# A minibinder for an HPt domain-containing protein from Elstera

The target is an Elstera protein containing an HPt (histidine phosphotransfer) domain, and the sequence used may cover only one domain of it. The site is a largely helical surface of nonpolar, polar and charged side chains, faced by helices 2 and 3 of an 85-residue binder.

Target sequence: MQATALEARDQRSFGRRTLLDTNQLSELRNILSPCDLRKLIGDVIGVVQQCTRAIRSTRGRATADTLRNAYDLYGTAASFGLMPLASAAERVVSTAKTGDGPQPLSVQARELVSVGETTVEALLVWIDQAAPEKAA

Starting binder: MEAFYRIFKEAVRRLEDIRDRAPPEKAEAVARFIARIIDQFQAQVDRALAYADGDEEEVAEDAEYFEEHVDRVIEFLERLIPSPQ

The predicted pose of the binder on its target:
């Protein structure tokens, strides 16, 4: 059992709070070789990193770049089962388009970048376990 | 509005072609994954149209973003789920 409430984010405690839908990702293991799986996940990570860097540079302003990159994050995350990232991106898109939201766009953008970075870390851990580079 | 549906229908056609090319031993896993991608593209269309409020330039811009995303995902899958032979 984890020591704090934040560490109680495991599958049983939060249900839908896991960063990765590992069932969906594991199905890709049945389709792709380990090498191809690493290539695909690397491409996904690259998109997430490019988009979060771009959103960070807009400093949370409602620019076309913020909207375009949040759209890209939303679509990519939703397609590959990165649902907390998809939800964070969706909030940024909604607020940028409507001007309304429960929090300022700059706060949502910082949250989106943070979730994106954490998602990349989770993907790196997952891919090393699911398709390890052969060392032995 | 019609741009989104046109892009989505073309995407479904392309995804179904990928599904149908899968080797028999992988057919069920590929079909499940393709069905999930189709569902996610449909959800993206639904969300994009819910945000659209009659601004034709905004709708066209969003459709362009959707098309670019669709193409990227499908190209990833075409490269990695090989056609037969």
């Amino acid at each position: 059992m984890q020591a704090t409430a934040l560490e109680a984010r495991d599958q049983r405690s939060f249900g839908r709070r896991t960063l990765l839908d590992t069932n969906q990702l594991s199905e890709l293991r049945n389709i792709l070789s380990p090498c191809d799986l690493r290539k695909l996940i690397g491409d996904v990570i690259g998109v997430v990193q490019q988009c979060t860097r771009a959103i960070r540079s807009t400093r949370g302003r409602a620019t076309a770049d913020t909207l375009r990159n949040a759209y890209d994050l939303y679509g990519t995350a939703a397609s590959f089962g990165l649902m907390p990232l998809a939800s964070a991106a969706e909030r940024v898109v909604s607020t940028a388009k409507t001007g309304d939201g429960p929090q300022p766009l700059s706060v949502q953008a910082r949250e989106l970048v943070s979730v994106g970075e954490t998602t990349v870390e989770a993907l790196l851990v997952w891919i090393d376990q699911a398709a390890p580079e052969k060392a032995a | 509005m019609e741009a989104f549906y046109r892009i989505f229908k073309e995407a479904v056609r392309r995804l179904e072609d990928i599904r149908d090319r899968a080797p028999p031993e992988k057919a069920e896993a590929v079909a499940r994954f393709i069905a999930r991608i189709i569902d996610q593209f449909q959800a993206q269309v639904d969300r994009a149209l819910a945000y659209a409020d009659g601004d034709e330039e905004e709708v066209a811009e969003d459709a362009e973003y959707f098309e670019e995303h669709v193409d990227r995902v499908i190209e990833f899958l075409e490269r990695l789920i090989p056609s037969p032979q």

All structures and binding outcomes here are computed predictions, not measurements. Every change is made in the binder, and each mutant is compared with the parent sequence, the best design up to that point.

## Asparagine in place of Arg36, tyrosine in place of Arg72

This mutant scores below the parent sequence. On helix 2, Asn36 hydrogen-bonds to the target's Gln24, which arginine only lay against. On helix 3, Tyr72 meets the target's Val47 but gives up a salt bridge to its Asp72. That lost charge pair is a plausible cause, though the two changes cannot be separated.

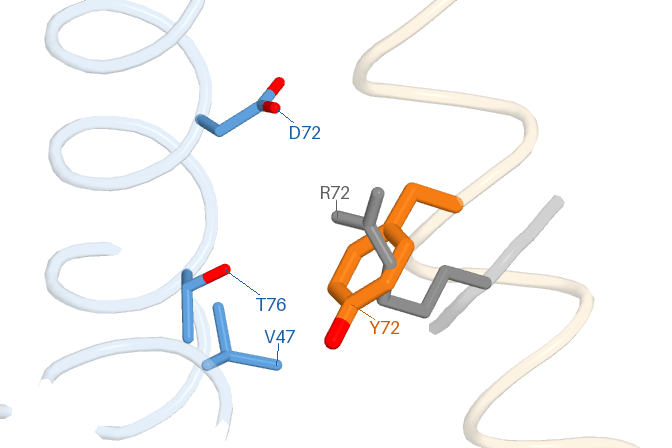
Tyrosine in place of Arg72 near target Val47, Asp72 and Thr76, with the old side chain gray, the new one orange and target residues blue. Throughout, dashed lines are the polar contacts of just the one model drawn; some don't hold up in repeat predictions, and the text doesn't count them.

## Valine in place of Ala29, tryptophan in place of Gln40, leucine in place of His69

The score falls far below the parent's, and no reliable complex is predicted. In the parent, Ala29 rests on target Ile31, Gln40 on target Ala78, and His69 on target Gly75 and Thr76, with a hydrogen bond to the glycine backbone. Bulkier replacements may crowd these close approaches, but no single change can be blamed.

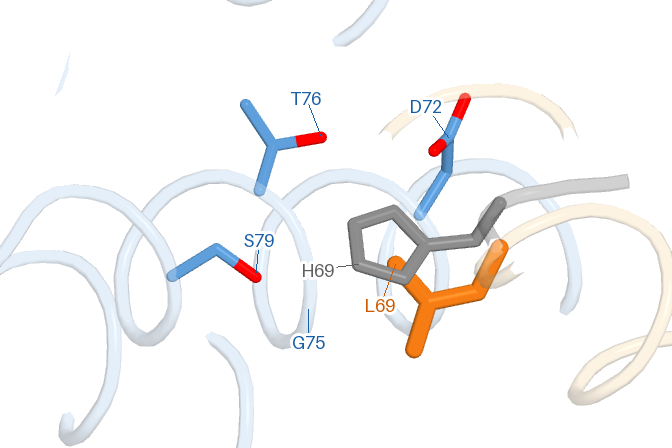
Leucine in place of His69, with target Asp72, Gly75, Thr76 and Ser79.

## Proline in place of Arg36

The mutant scores level with the parent. Proline keeps the contact with target Gln24, and although it usually strains a helix, no net penalty appears. Arginine's charge seems dispensable here.

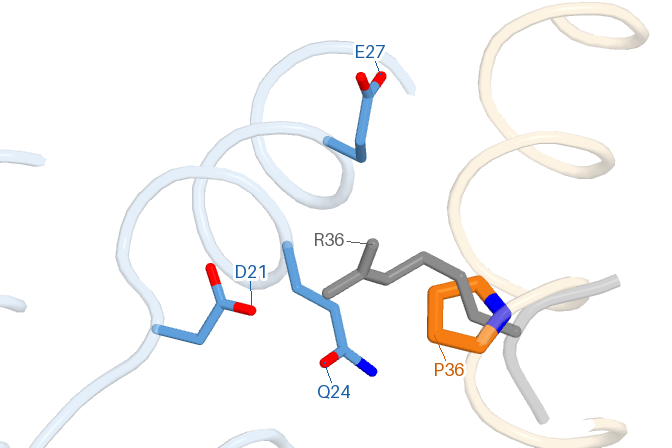
Proline in place of Arg36, with target Asp21, Gln24 and Glu27.

## Glutamate in place of Tyr65

This change scores below the parent. The helix 3 tyrosine lies against target Arg68 and Tyr71, whereas glutamate keeps only Arg68 and forms no salt bridge with it. The binder's Asp62 also loses its hydrogen bond to Tyr71. Covering that ring probably matters more than offering the arginine an opposite charge.

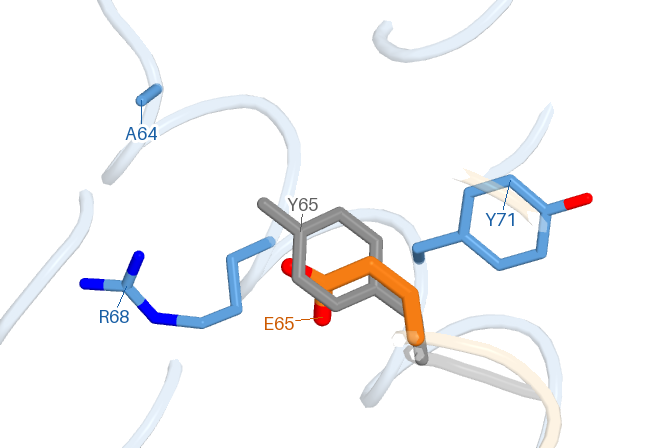
Glutamate in place of Tyr65, with target Ala64, Arg68 and Tyr71.

## Tyrosine in place of Arg36

The score is essentially unchanged. Tyrosine retains target Gln24, reaches Ser79 and hydrogen-bonds to the Ala78 backbone, yet these additions bring no predicted gain.

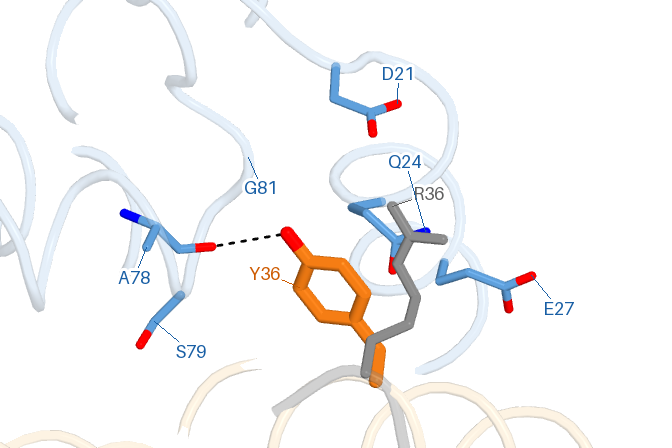
Tyrosine in place of Arg36, with target Gln24, Ala78, Ser79 and their neighbors.

## Tyrosine in place of Ala43, threonine in place of Gln44, histidine in place of Phe76

Together these score below the parent. On helix 2, Tyr43 leans on target Tyr74, which alanine only grazed, and Thr44 keeps glutamine's contact with that ring. On helix 3, His76 gains a hydrogen bond to target Asp43 but loses target Phe80. A polar ring may suit this partly oily patch less well, although the change is not tested alone.

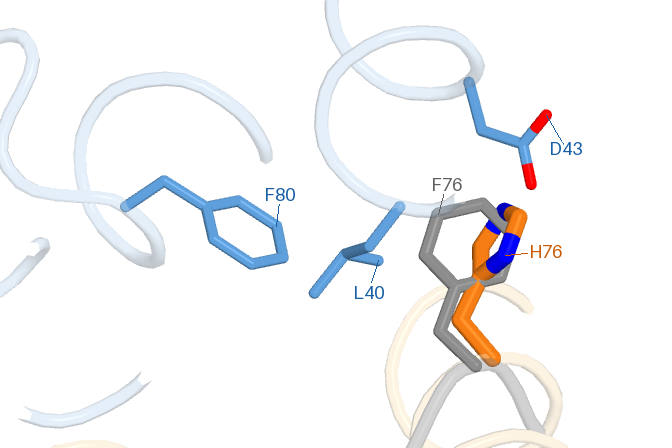
Histidine in place of Phe76, with target Leu40, Asp43 and Phe80.

## Histidine in place of Arg36

Histidine scores above the parent, and this mutant becomes the new parent sequence. The ring stays against target Gln24 and adds a hydrogen bond to the Ser79 backbone. Elsewhere, binder Arg47 and His69 gain hydrogen bonds to target Tyr74 and Asp72, respectively. Since tyrosine also reached the backbone without benefit, the compact ring's fit may matter as much as the bond.

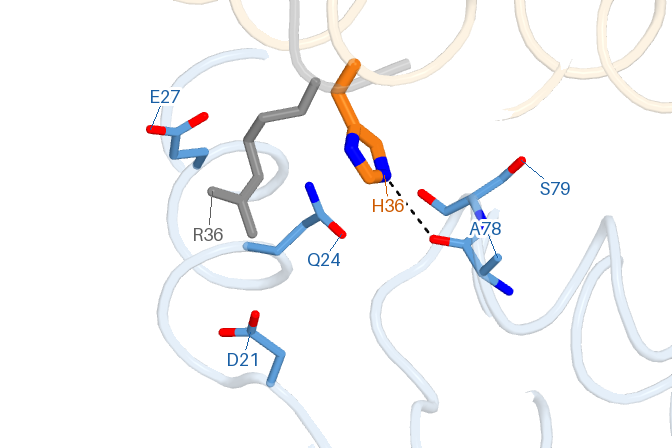
Histidine in place of Arg36, with target Gln24, Ala78, Ser79 and their neighbors.

## Methionine in place of Leu80

The mutant scores below the parent. Late in helix 3, methionine touches the same target residues as leucine: Leu32, Asp36 and Leu40. The local contacts do not explain the drop, though farther away binder His69 loses its hold on target Asp72 and Thr76.

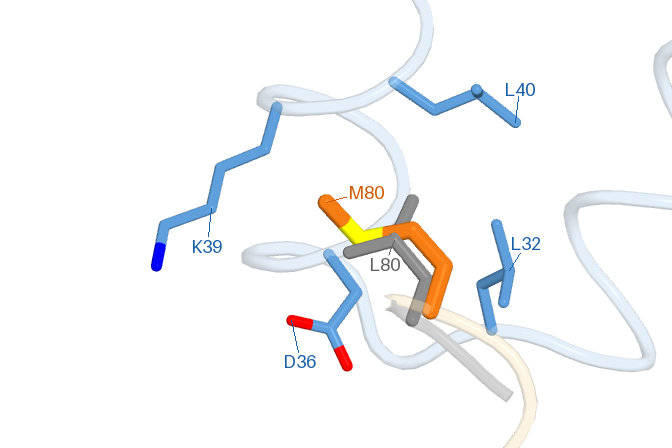
Methionine in place of Leu80, with target Leu32, Asp36, Lys39 and Leu40.

## Glutamate in place of Ile37, methionine in place of Arg72

This pair scores far below the parent. Glu37 adds a hydrogen bond to target Ser79, but brings a charge to a helix 2 position that was nonpolar. Met72 trades target Val47 and the Asp72 salt bridge for Thr76, and binder Phe33 parts from target Phe80. Either a poorly solvated glutamate or the broken bridge could be responsible.

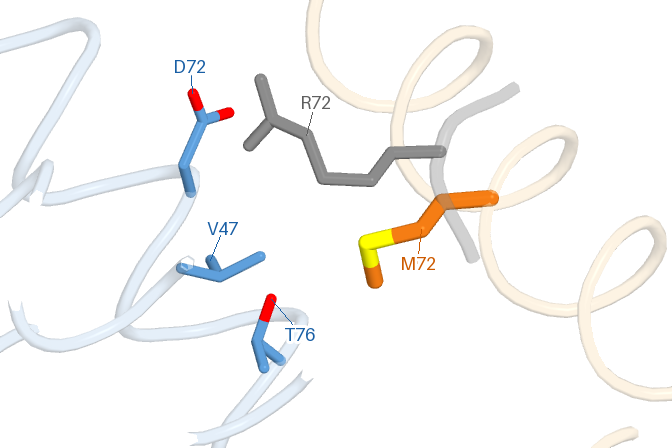
Methionine in place of Arg72, with target Val47, Asp72 and Thr76.

## Methionine in place of Gln44

Scoring above the parent, this mutant takes its place. Glutamine touched only target Tyr74, whereas methionine spans Tyr71, Tyr74 and Gly75. A flexible nonpolar chain can mold itself to aromatic rings and the space above a glycine, which likely explains the gain. Binder Glu68 also forms a salt bridge with target Arg68.

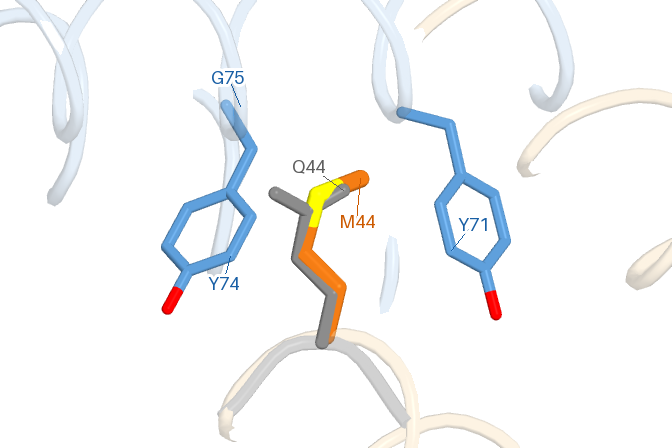
Methionine in place of Gln44, with target Tyr71, Tyr74 and Gly75.

## Leucine in place of Lys26

The mutant scores about the same as the parent. Lysine, early in helix 2, lies against target Ile31 and hydrogen-bonds to its backbone, while leucine merely brushes Asn30 and Ile31. This peripheral bond appears to contribute little.

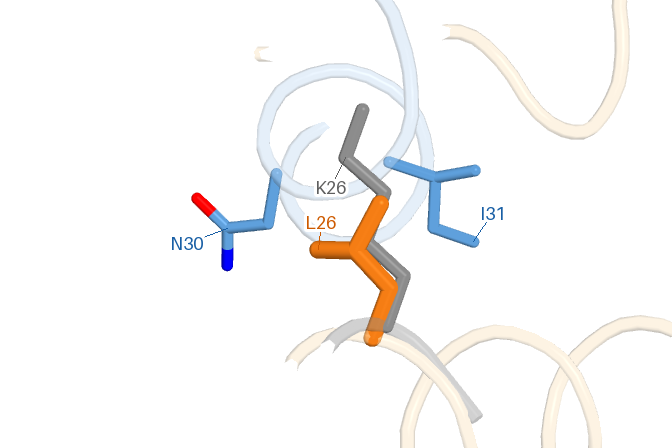
Leucine in place of Lys26, with target Asn30 and Ile31.

## Aspartate in place of Glu58, arginine in place of Tyr65, alanine in place of Arg72

These helix 3 changes score far below the parent. Asp58 preserves the salt bridge to target Lys97. Arg65 keeps target Tyr71 but loses Leu67 and sets a positive charge beside Arg68, while Ala72 cannot bridge to target Asp72. Repulsion and lost attraction probably combine, in unknown proportions.

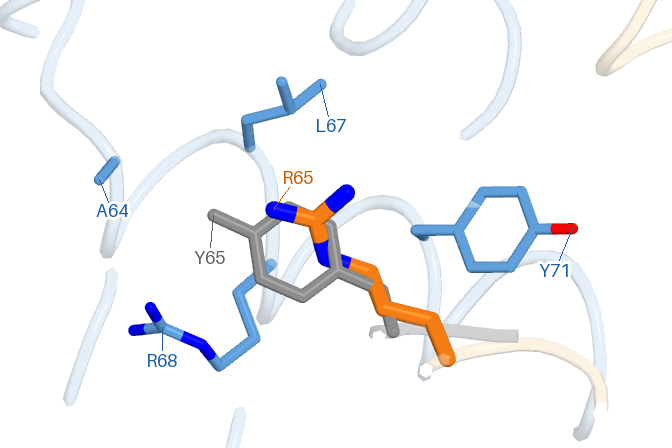
Arginine in place of Tyr65, with target Ala64, Leu67, Arg68 and Tyr71.

## Leucine in place of Ala43, phenylalanine in place of Arg79

The score holds steady. Leu43, like alanine, scarcely reaches target Tyr74. Phe79, on helix 3, gives up a salt bridge to target Asp43 and only skims Lys39. That bridge seems expendable, perhaps because water competes for it.

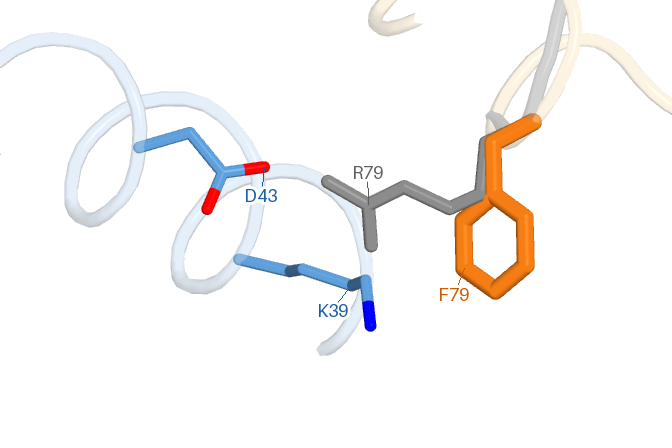
Phenylalanine in place of Arg79, with target Lys39 and Asp43.

## Arginine in place of His36, leucine in place of Tyr65, alanine in place of His69

This mutant scores on a par with the parent. Arg36 exchanges histidine's hydrogen bonds for a salt bridge to target Asp21. Leu65 preserves the packing against target Leu67, Arg68 and Tyr71, suggesting that a ring is not essential there. Ala69 loses the bond to target Asp72 and the contacts with Gly75 and Thr76. Gains and losses may offset one another.

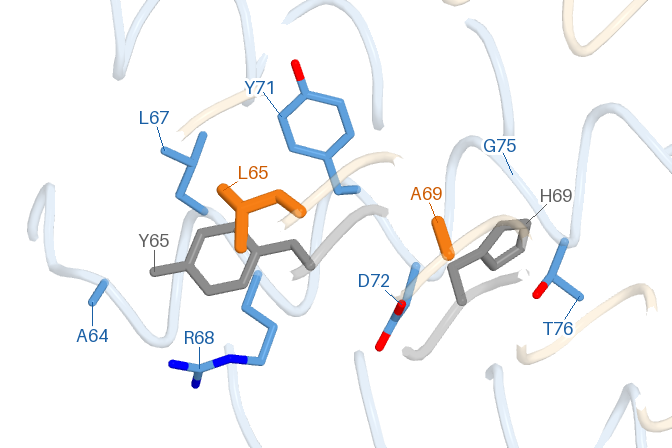
Leucine in place of Tyr65 and alanine in place of His69, with target Leu67, Arg68, Tyr71, Asp72 and their neighbors.

## Tryptophan in place of Tyr51, methionine in place of Leu80

The pair scores neither above nor below the parent. Late in helix 2, tryptophan gives up target Thr98 and a hydrogen bond to Ser94 but spreads onto Tyr71, Tyr74 and Glu90. Met80 adds target Leu32 to leucine's current contacts. Methionine alone lowered an earlier parent's score, so it may be masking a benefit from tryptophan.

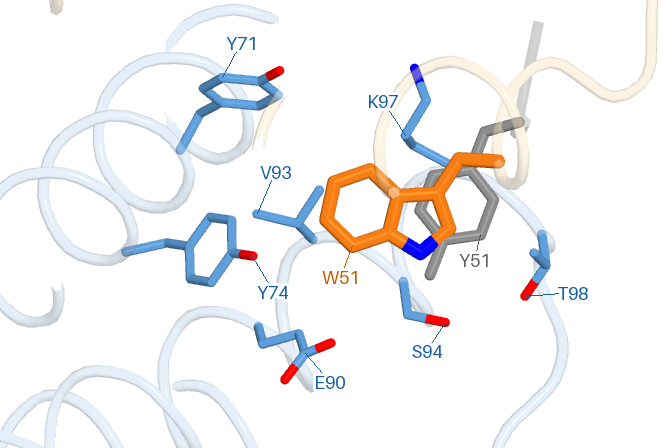
Tryptophan in place of Tyr51, with target Tyr71, Tyr74, Val93, Ser94, Lys97 and their neighbors.

## Phenylalanine in place of Arg47, phenylalanine in place of Tyr65

This mutant scores above the parent and is carried forward. On helix 2, Phe47 abandons a salt bridge to target Glu90 and a hydrogen bond to Tyr74, settling instead against both residues and Val93. Phe65 keeps tyrosine's contacts and adds target Ala64. Burying more nonpolar surface probably outweighs the lost polar bonds, though neither ring can claim the credit alone.

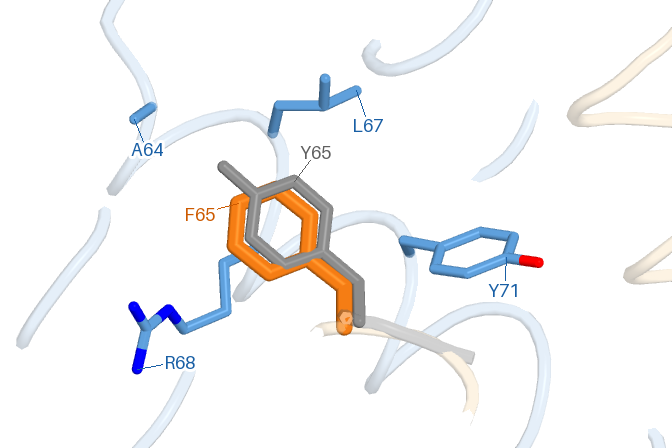
Phenylalanine in place of Tyr65, with target Ala64, Leu67, Arg68 and Tyr71.

## Leucine in place of Tyr51, alanine in place of Leu80, serine in place of Pro84

The three score above the parent and are all retained. Leu51 loses target Thr98 and the Ser94 hydrogen bond, but sits against Val93, Ser94 and Lys97. Ala80 keeps target Leu32 and gains Leu40, while binder Leu77 and Pro82 reach target Leu40 and Ile31, respectively. Position 84, in the terminal loop, makes no lasting contact in either form. Smaller side chains may let the helices seat more closely, but their individual effects are unresolved.

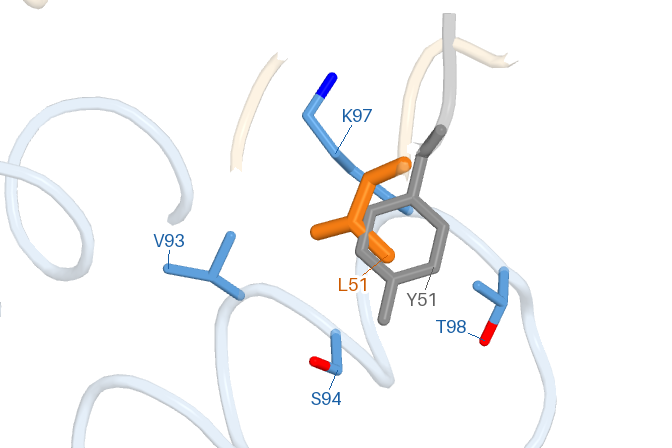
Leucine in place of Tyr51, with target Val93, Ser94, Lys97 and Thr98.

## Aspartate in place of Phe33

The mutant scores much as the parent does. On helix 2, phenylalanine lies against target Glu27, Leu28 and Phe80, whereas aspartate hardly reaches Leu28 and Ile31. Binder His36 gains a hydrogen bond to target Gln24, but binder Phe76 and Leu77 lose target Leu40. The contacts do not explain why so much lost packing is tolerated.

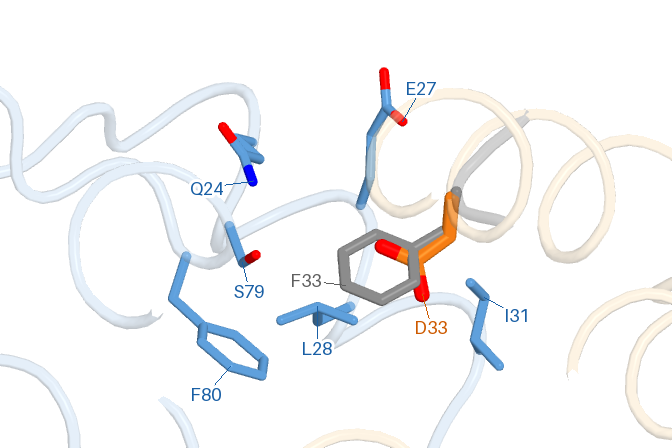
Aspartate in place of Phe33, with target Glu27, Leu28, Ile31, Phe80 and their neighbors.

## Tryptophan in place of Ala43

The score shows no real change. Tryptophan stretches from helix 2 to lie against target Tyr74 and hydrogen-bond to it. Binder Met44 and Phe47 already cover that ring, which may leave little to gain.

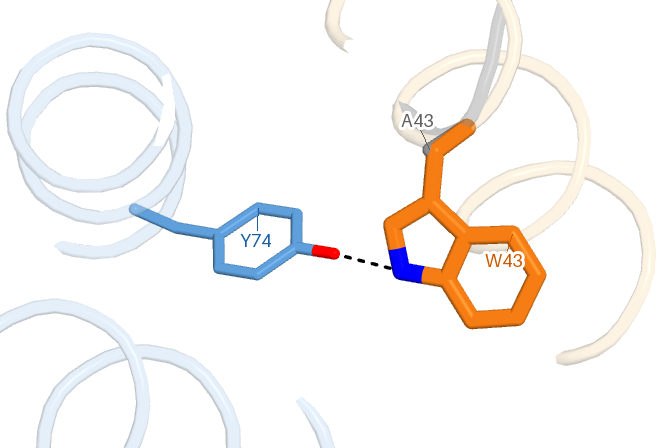
Tryptophan in place of Ala43, with target Tyr74.

## What this target wants from a binder

The best design carries His36, Met44, Phe47, Leu51, Phe65, Ala80 and Ser84. It scores far above the starting binder, and its interface is predicted with confidence.

Final binder: MEAFYRIFKEAVRRLEDIRDRAPPEKAEAVARFIAHIIDQFQAMVDFALALADGDEEEVAEDAEFFEEHVDRVIEFLERAIPSSQ

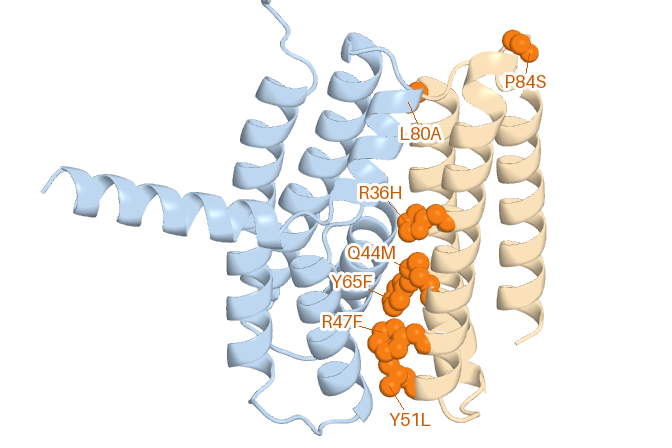
The final complex, with the target pale blue, the binder pale orange and side chains that differ from the start as orange spheres.

The predictions favor nonpolar coverage of the target's Tyr71, Tyr74 and Val93 and their surroundings. In the binder, that means methionine at 44, phenylalanine at 47, leucine at 51 and an uncharged, hydrophobic side chain at 65. They also favor histidine at 36, beside the backbone of target Ser79, and alanine at 80, with Phe76 and Leu77 joining it against target Leu40. Only His36 and Met44 show their benefit as single changes.

Binder Arg72 appears worth keeping opposite target Asp72: every mutant lacking it scores lower, although each carries other changes. The predictions disfavor either charge at 65 and methionine alone at 80, and they give reason for caution with glutamate at 37, histidine at 76 and simultaneous replacement of the close-fitting residues at 29, 40 and 69. Positions 26, 33 and 79 tolerate the replacements tried, and added bulk at 43 brings no gain in predicted binding.